The binder covered a surface built around two exposed strands of its target, a PemK/MazF family toxin from a Bacillaceae type II toxin-antitoxin system, along with a neighboring helical patch.

Target sequence: MEKESQISNNDSQNEKELPFLPIGTIVNARLEFKHIETGESIQSRPRPVLVLRDYGDGAVKIATITSRIEKKHVQEYGHLLEKSEEYGLKKKSAVLCTRFNIGVLAKENLSEPYAHVPFTEMKKILEKAEALNKKEHGLQIRLVSELER

Starting binder: QNPYFTDEEIREVLKKNLPLIRRLLKKILEEKDYLEDYKDMPLEVIIEDKKGNEVILNVYPFGGGRVYWRIVEVR

Folding the sequences together gives this model.
């Protein structure tokens, strides 16, 4: 909700202390992407994400949520949220548990919380993420920075 | 968030390796309906400096031949 309440155009609000986000919280977030050649930044549309950990310093570890549950990689690497509608999700959705679908975002860029996944389900999600983290699941390359500091 | 690498430092490494990155992204796109799943199955790139600090990126083949990146972990 972005009406009347806050000065959403006011950059000074970025200094506000933000509330702690418990594990299992669902928020919307815009992911930021940067163009390799031009340096241009673009933002995604808001998408649901699941809070895995609030680090306490303004950073939050999240996992992405997708409604593309028919996709083979989602069926293999995802945790289906059977109660998706109860969690405020418009379509039946899954949490993607591979490490490249888990990331760290600035808490100030997250929406207000709108749902909470119970601890018993969160335990299953974390167990799957841990198991998948022990395996290689996609293309990965390692590059070396030659820049001196 | 990232104490070890500026965005420009990351971009310079990625630009230097862009031909390799494009080849790998083409392989990813050929495997499935990737354009609809690009956020789910990106190319993962680890950049390491001389001190062993790492930044982990997802690299995405957006439409029109545009290649984007984002940071997903620093260690």
């Amino acid at each position: 909700m972005e009406k009347e309440s806050q000065i959403s155009n006011n950059d000074s609000q970025n200094e506000k202390e933000l509330p702690f986000l418990p594990i299992g919280t669902i928020v919307n977030a815009r992911l930021e992407f940067k163009h390799i050649e031009t340096g241009e930044s673009i933002q995604s549309r808001p998408r649901p994400v699941l809070v895995l950990r609030d680090y306490g310093d303004g950073a939050v570890k999240i996992a992405t949520i997708t409604s593309r549950i028919e996709k083979k990689h989602v069926q293999e690497y995802g945790h289906l949220l059977e109660k998706s509608e109860e969690y405020g999700l418009k379509k039946k959705s899954a949490v993607l548990c591979t490490r490249f679908n888990i990331g760290v975002l600035a808490k100030e860029n997250l929406s207000e919380p709108y749902a909470h996944v119970p601890f018993t389900e969160m335990k299953k999600i974390l167990e799957k993420a841990e198991a998948l983290n022990k395996k290689e699941h996609g293309l990965q390359i390692r590059l070396v920075s030659e820049l001196e500091r | 968030q990232n104490p070890y690498f500026t965005d420009e430092e990351i971009r310079e490494v990625l630009k230097k390796n862009l031909p390799l990155i494009r080849r790998l992204l083409k392989k990813i796109l050929e495997e499935k309906d990737y354009l609809e799943d690009y956020k789910d199955m990106p190319l993962e790139v680890i950049i390491e400096d001389k001190k062993g600090n790492e930044v982990i990126l997802n690299v995405y083949p957006f439409g029109g031949g545009r290649v984007y990146w984002r940071i997903v972990e620093v260690r």

The binder's first strand paired with target residues L139 to S145, and its third with target K34 to I36. Its first helix lay across both segments, while its second met the patch around target H73 and N101. All structures and binding effects here were computed, so experiments might show something different.

## Design 1

I21->V + W69->F was expected to enhance affinity. In the first helix, valine only grazed target I141, as isoleucine had. In the third strand, phenylalanine kept the backbone pairing with target K34 and the packing against K34 and I36, giving up tryptophan's side-chain hydrogen bond. Neither mutation could be credited alone, and both entered the parent sequence.

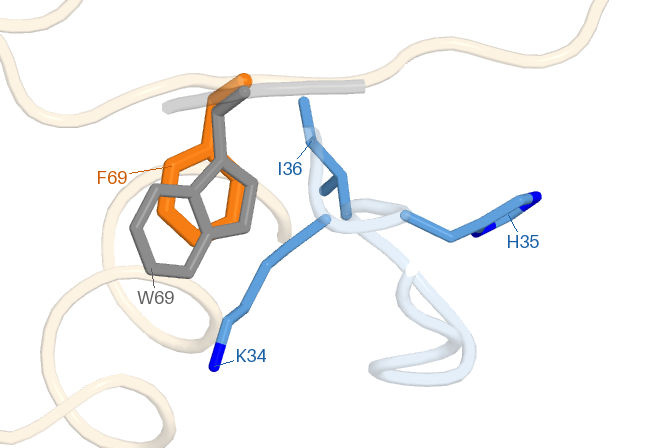
W69->F beside target K34, H35 and I36, with the old side chain gray, the new one orange and target residues blue. In every panel, a dashed line is a polar contact in that particular model; only those that persist from model to model count as bonds in the text.

## Design 2

R11->L left predicted affinity about the same. Leucine still rested against target I36 and G39 from the first helix, but could not make arginine's hydrogen bonds to the target backbone, suggesting that those added little. The parent sequence stayed as it was.

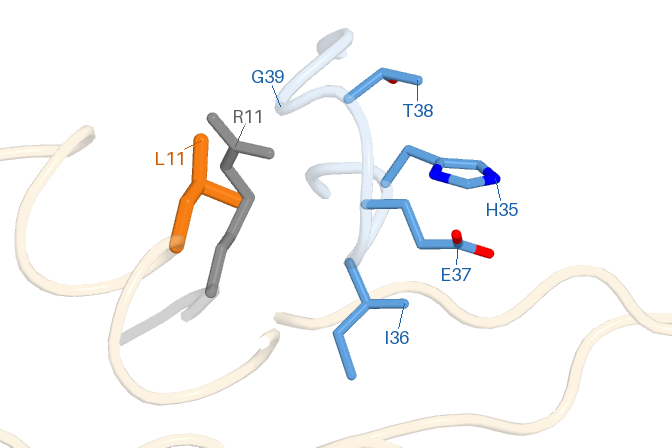
R11->L near target I36, E37 and G39.

## Design 3

D49->P made the design far less likely to bind, by the model. This first-strand aspartate had only brushed target S145 and L147, and the variant could not be placed reliably. Proline restricts the backbone and lacks an amide hydrogen, so it may have distorted the strand's end.

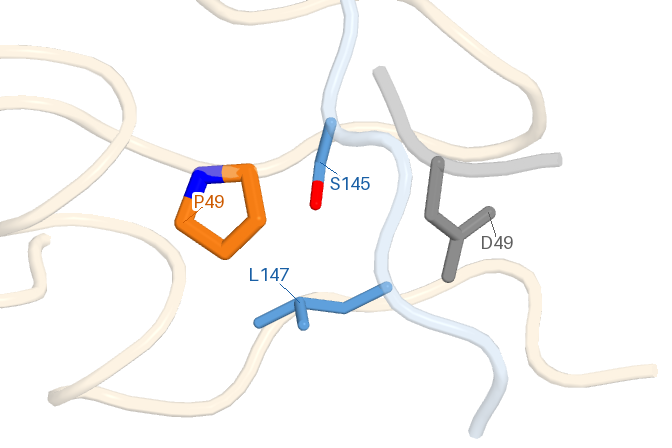
D49->P overlaid on the parent's pose, with target S145 and L147.

## Design 4

F5->N was expected to make little difference to affinity and was not kept. The loop phenylalanine had been marginally in contact with target S145, and asparagine found no lasting partner, so the ring probably contributed little.

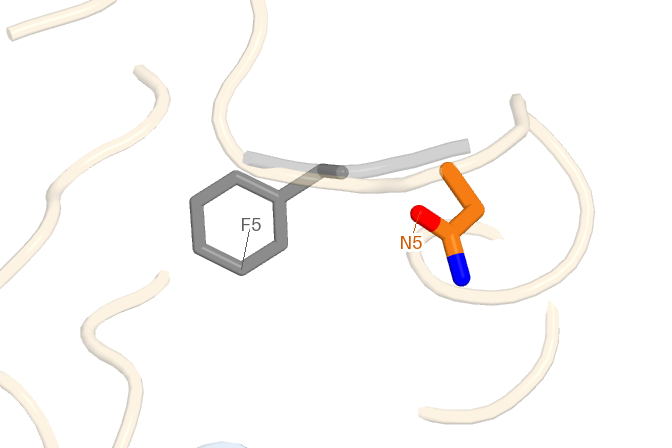
F5->N with the old binder overlaid on the new pose and no target residue close enough to draw.

## Design 5

R11->L + V45->F was expected to reduce affinity. Leucine again lost arginine's hydrogen bonds, but that had been tolerated alone, pointing to position 45 in the first strand. Phenylalanine met the same target residues as valine, I141 and L143, and perhaps crowded a space suited to a smaller side chain.

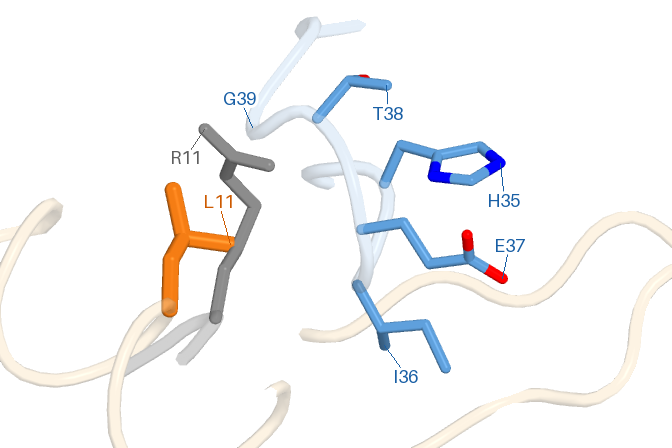
R11->L alongside target H35 through G39.

## Design 6

With Y34->E + I46->T, the model found binding about as likely as before, and the parent sequence stood. Loop position 34 lost only a faint contact with target G138. Threonine, also a good strand former, preserved backbone pairing with target I141 and L143 and contact with R142, though not with Q140.

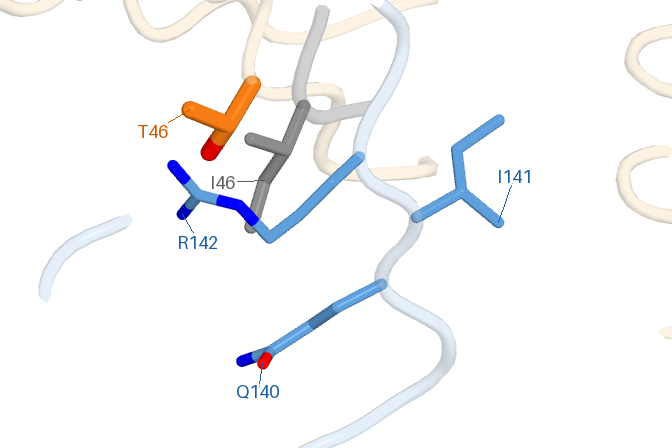
I46->T opposite target Q140, I141 and R142.

## Design 7

E44->N + E48->H lowered the expected affinity. Both first-strand positions kept their backbone pairing, but asparagine lost the salt bridge to target R99 and the hydrogen bond to Q140, while histidine replaced the salt bridge to target R142 with packing. Poorer charge matching was a plausible cause, though either mutation could have been responsible.

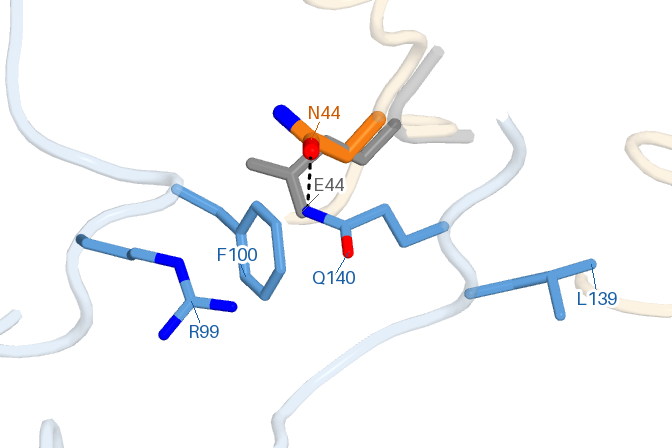
E44->N among target R99, F100, L139 and Q140.

## Design 8

R70->L made binding less likely, by the model. The third-strand arginine had stretched along target L31, E32 and F33, whereas leucine reached only F33. Length seemed more useful here than added hydrophobicity.

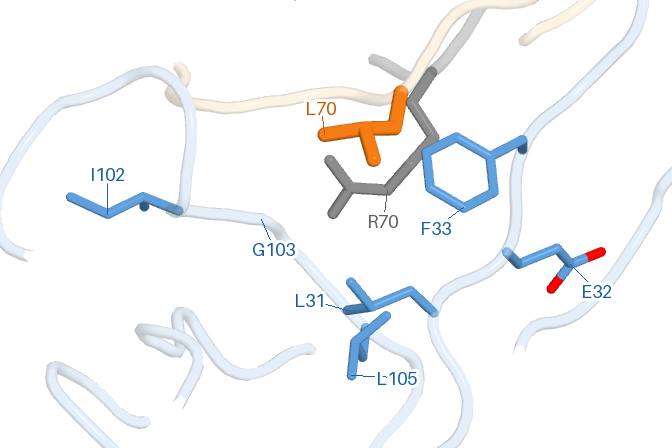
R70->L near target L31, E32, F33 and I102.

## Design 9

I47->S + R66->K was expected to reduce affinity sharply. In the parent, first-strand I47 had skimmed target L143 and S145, and third-strand R66 had leaned on target H35. The variant had no trustworthy placement, so contacts could not explain the drop. Losing isoleucine might have weakened the binder's own fold.

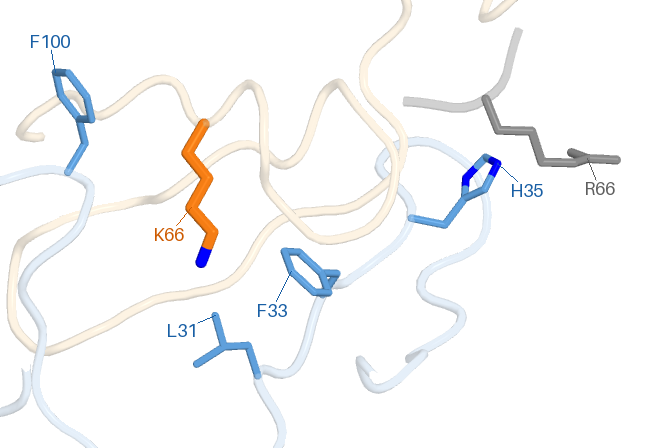
R66->K overlaid on the parent's pose, with target L31, F33, H35 and F100.

## Design 10

D40->P reduced predicted affinity. At the end of the second helix, aspartate had hydrogen bonded to target H73, touched L96 and bonded through its backbone to N101. Proline held none of these contacts, probably reflecting both its lack of a polar side chain and its constrained backbone.

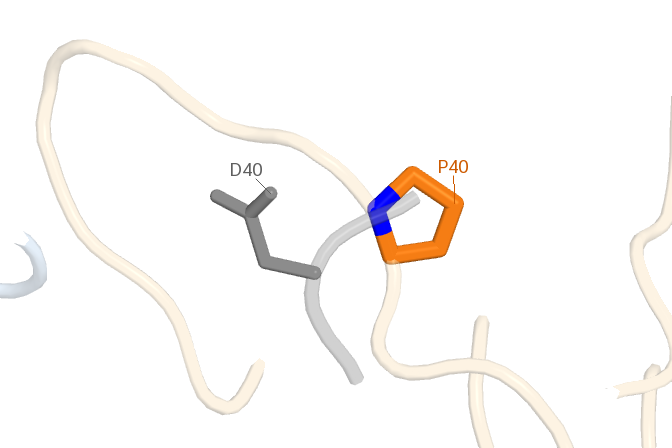
D40->P with the old binder superimposed on the new pose and no target residue within drawing range.

## Design 11

L24->D left the design about as likely to bind, by the model, and was not adopted. First-helix leucine had nestled against target I141, while aspartate made only glancing contact with L139 and I141. Binder L20 gained contact with target I141, possibly compensating.

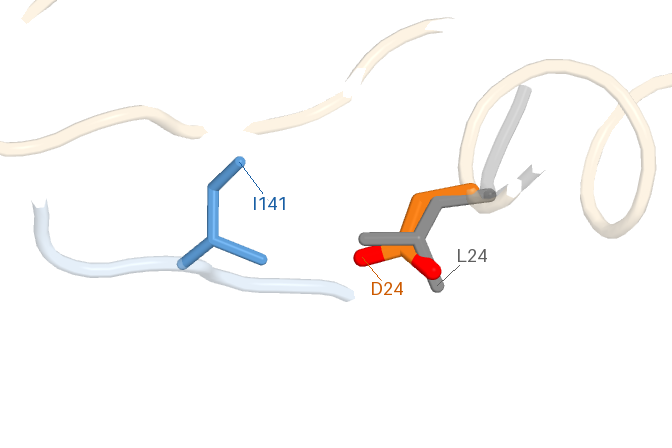
L24->D next to target I141.

## Design 12

K39->F was expected to enhance affinity. The second-helix lysine had scarcely reached target N101, but phenylalanine settled against target L31, F33 and R47. Leucine, another ring and arginine's flat charged group are all good partners for an aromatic side chain, which likely explained the gain. Binder E36 also gained a salt bridge to target R68. The mutation joined the parent sequence.

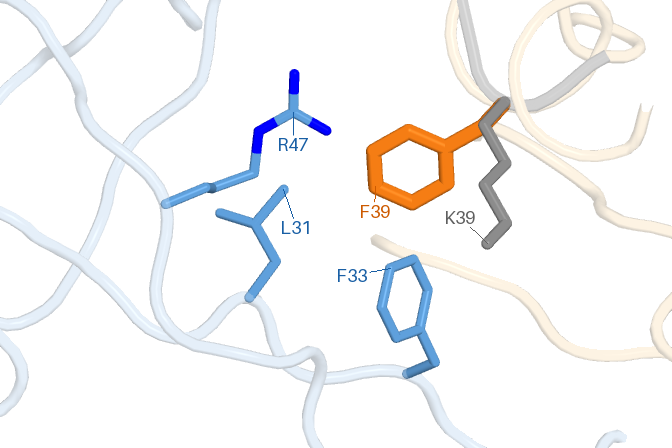
K39->F with target L31, F33 and R47.

## Design 13

M41->W + F69->W was less likely to bind, by the model. At loop position 41, tryptophan kept target Y77 and F100 but traded H73 for H137 and G138, and binder D37 also lost target H73. Position 69 kept its contacts. Extra bulk may have disturbed the fit at the helical patch, although neither mutation was isolated.

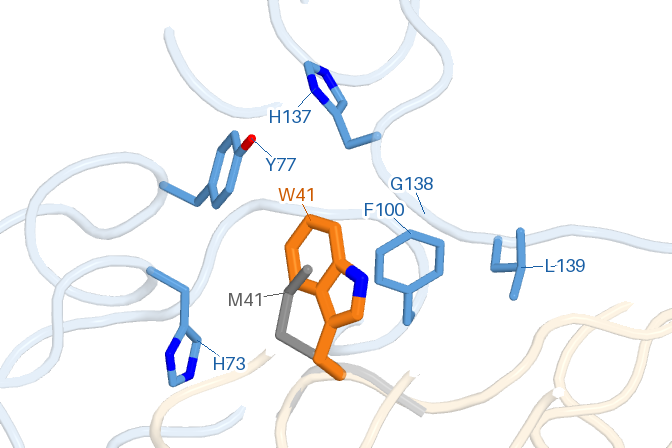
M41->W amid target H73, Y77, F100, H137 and G138.

## Design 14

V67->P + V72->R brought a large drop in expected affinity. Both lay in the third strand, where proline kept the backbone bond to target I36. Position 72 went from light contact with target I102 to V104 to lying against R99 and F100, hydrogen bonding to the former's backbone. Repulsion between the arginines, strain from proline, or both could have been responsible.

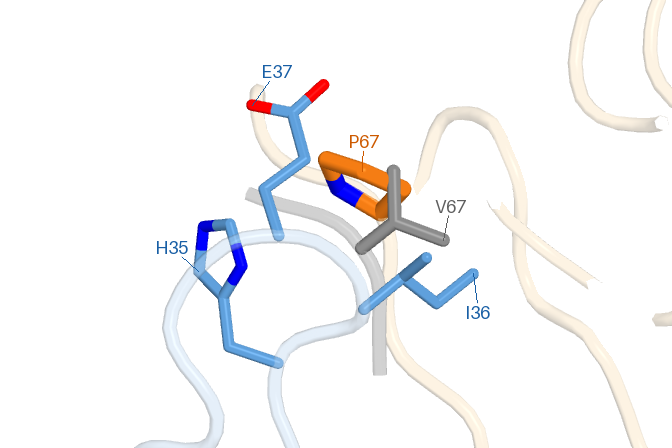
V67->P beside target H35, I36 and E37.

## Design 15

L20->I + D40->S was expected to reduce affinity. Isoleucine loosened the first helix's contact with target I141. Serine still touched target H73 and kept the backbone bond to N101, but lost the H73 hydrogen bond and the L96 contact. This fitted a preference for aspartate at position 40 without isolating it.

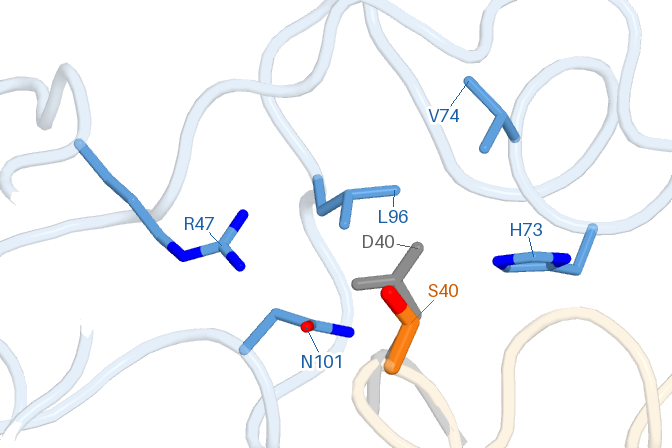
D40->S near target H73, L96 and N101.

## Design 16

E48->K + F69->Y left predicted affinity essentially unchanged and was not carried forward. Lysine lost the salt bridge to target R142, tyrosine added contact with target H35, and both retained backbone pairing. Unless the effects canceled, the charge at position 48 mattered little.

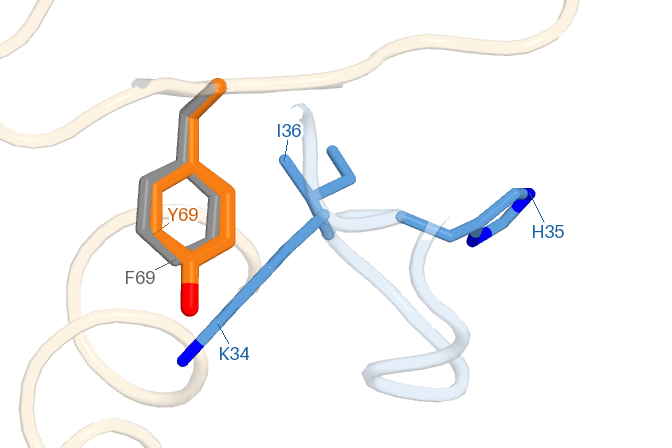
F69->Y alongside target K34, H35 and I36.

## Design 17

D37->E + E44->L made binding much less likely, by the model. Despite keeping its charge, the longer second-helix residue lost the salt bridge to target K71 and contact with H73. Leucine preserved strand pairing but lost the polar bonds to target R99 and Q140. Either loss could have mattered.

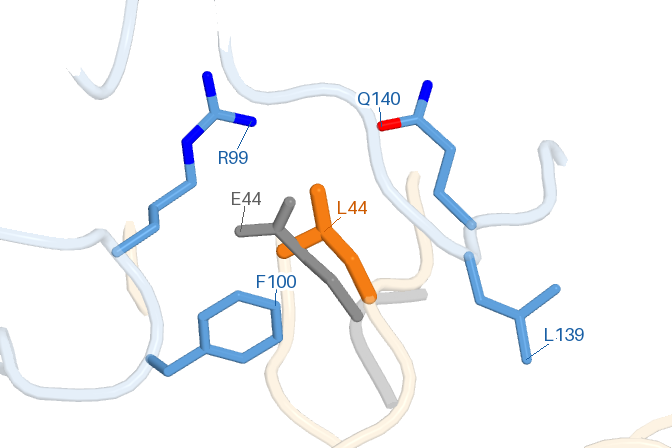
E44->L with target R99, F100, L139 and Q140.

## Design 18

E44->L alone was also expected to reduce affinity greatly, so a large loss did not require D37->E. Leucine lay against target F100 and Q140 with backbone pairing intact, but this apparently could not replace glutamate's salt bridge to target R99 and hydrogen bond to Q140. The asparagine variant had lacked the same bonds.

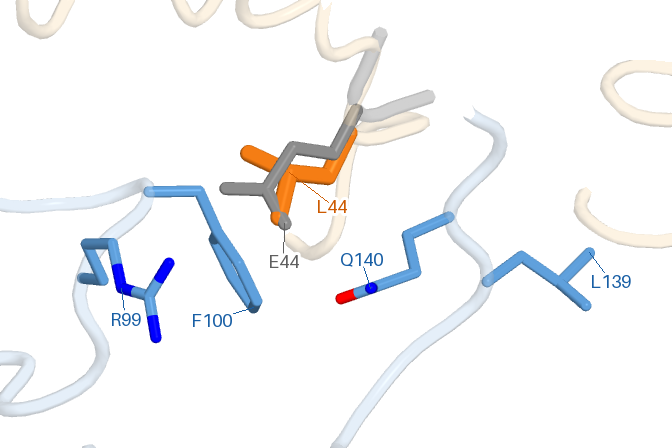
The single mutation E44->L near target R99, F100, L139 and Q140.

## What the predictions favored

The best was design 12, which carried I21->V + K39->F + W69->F and was more likely to bind than the starting binder, by the model, with a confidently predicted interface.

Final sequence: QNPYFTDEEIREVLKKNLPLVRRLLKKILEEKDYLEDYFDMPLEVIIEDKKGNEVILNVYPFGGGRVYFRIVEVR

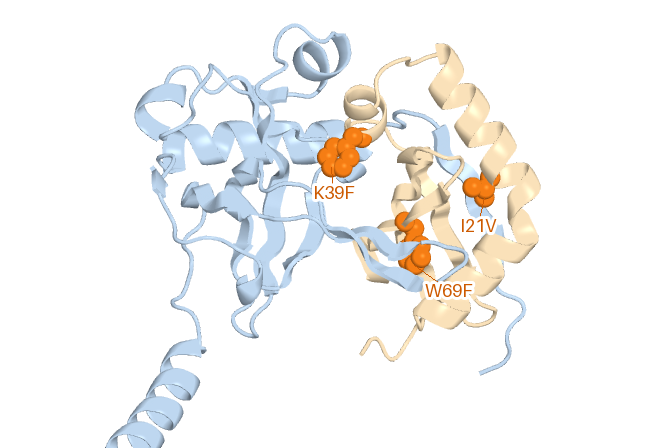
The final complex, with the target pale blue, the binder pale orange and side chains that differ from the start as orange spheres.

The predictions favored a binder that paired its backbone with both target strands and matched the side chains around them. The clearest preferences were glutamate at binder position 44 for target R99 and Q140, phenylalanine at 39 for target L31, F33 and R47, aspartate at 40 for target H73, and a long arginine at 70 along target L31 to F33. Combined mutations gave weaker support for a compact valine at 45, methionine at 41, and phenylalanine or tyrosine over tryptophan at 69.

Binder positions 5, 11, 24, 34, 46 and 48 tolerated substitutions, so a visible contact was not always an important one. The predictions argued against removing the acid at 44 or putting proline at 40 or 49. Less certainly, since these came in pairs, they disfavored bulky rings at 41 and 45, serine at 47, proline at 67, and a positive charge at 72 beside target R99.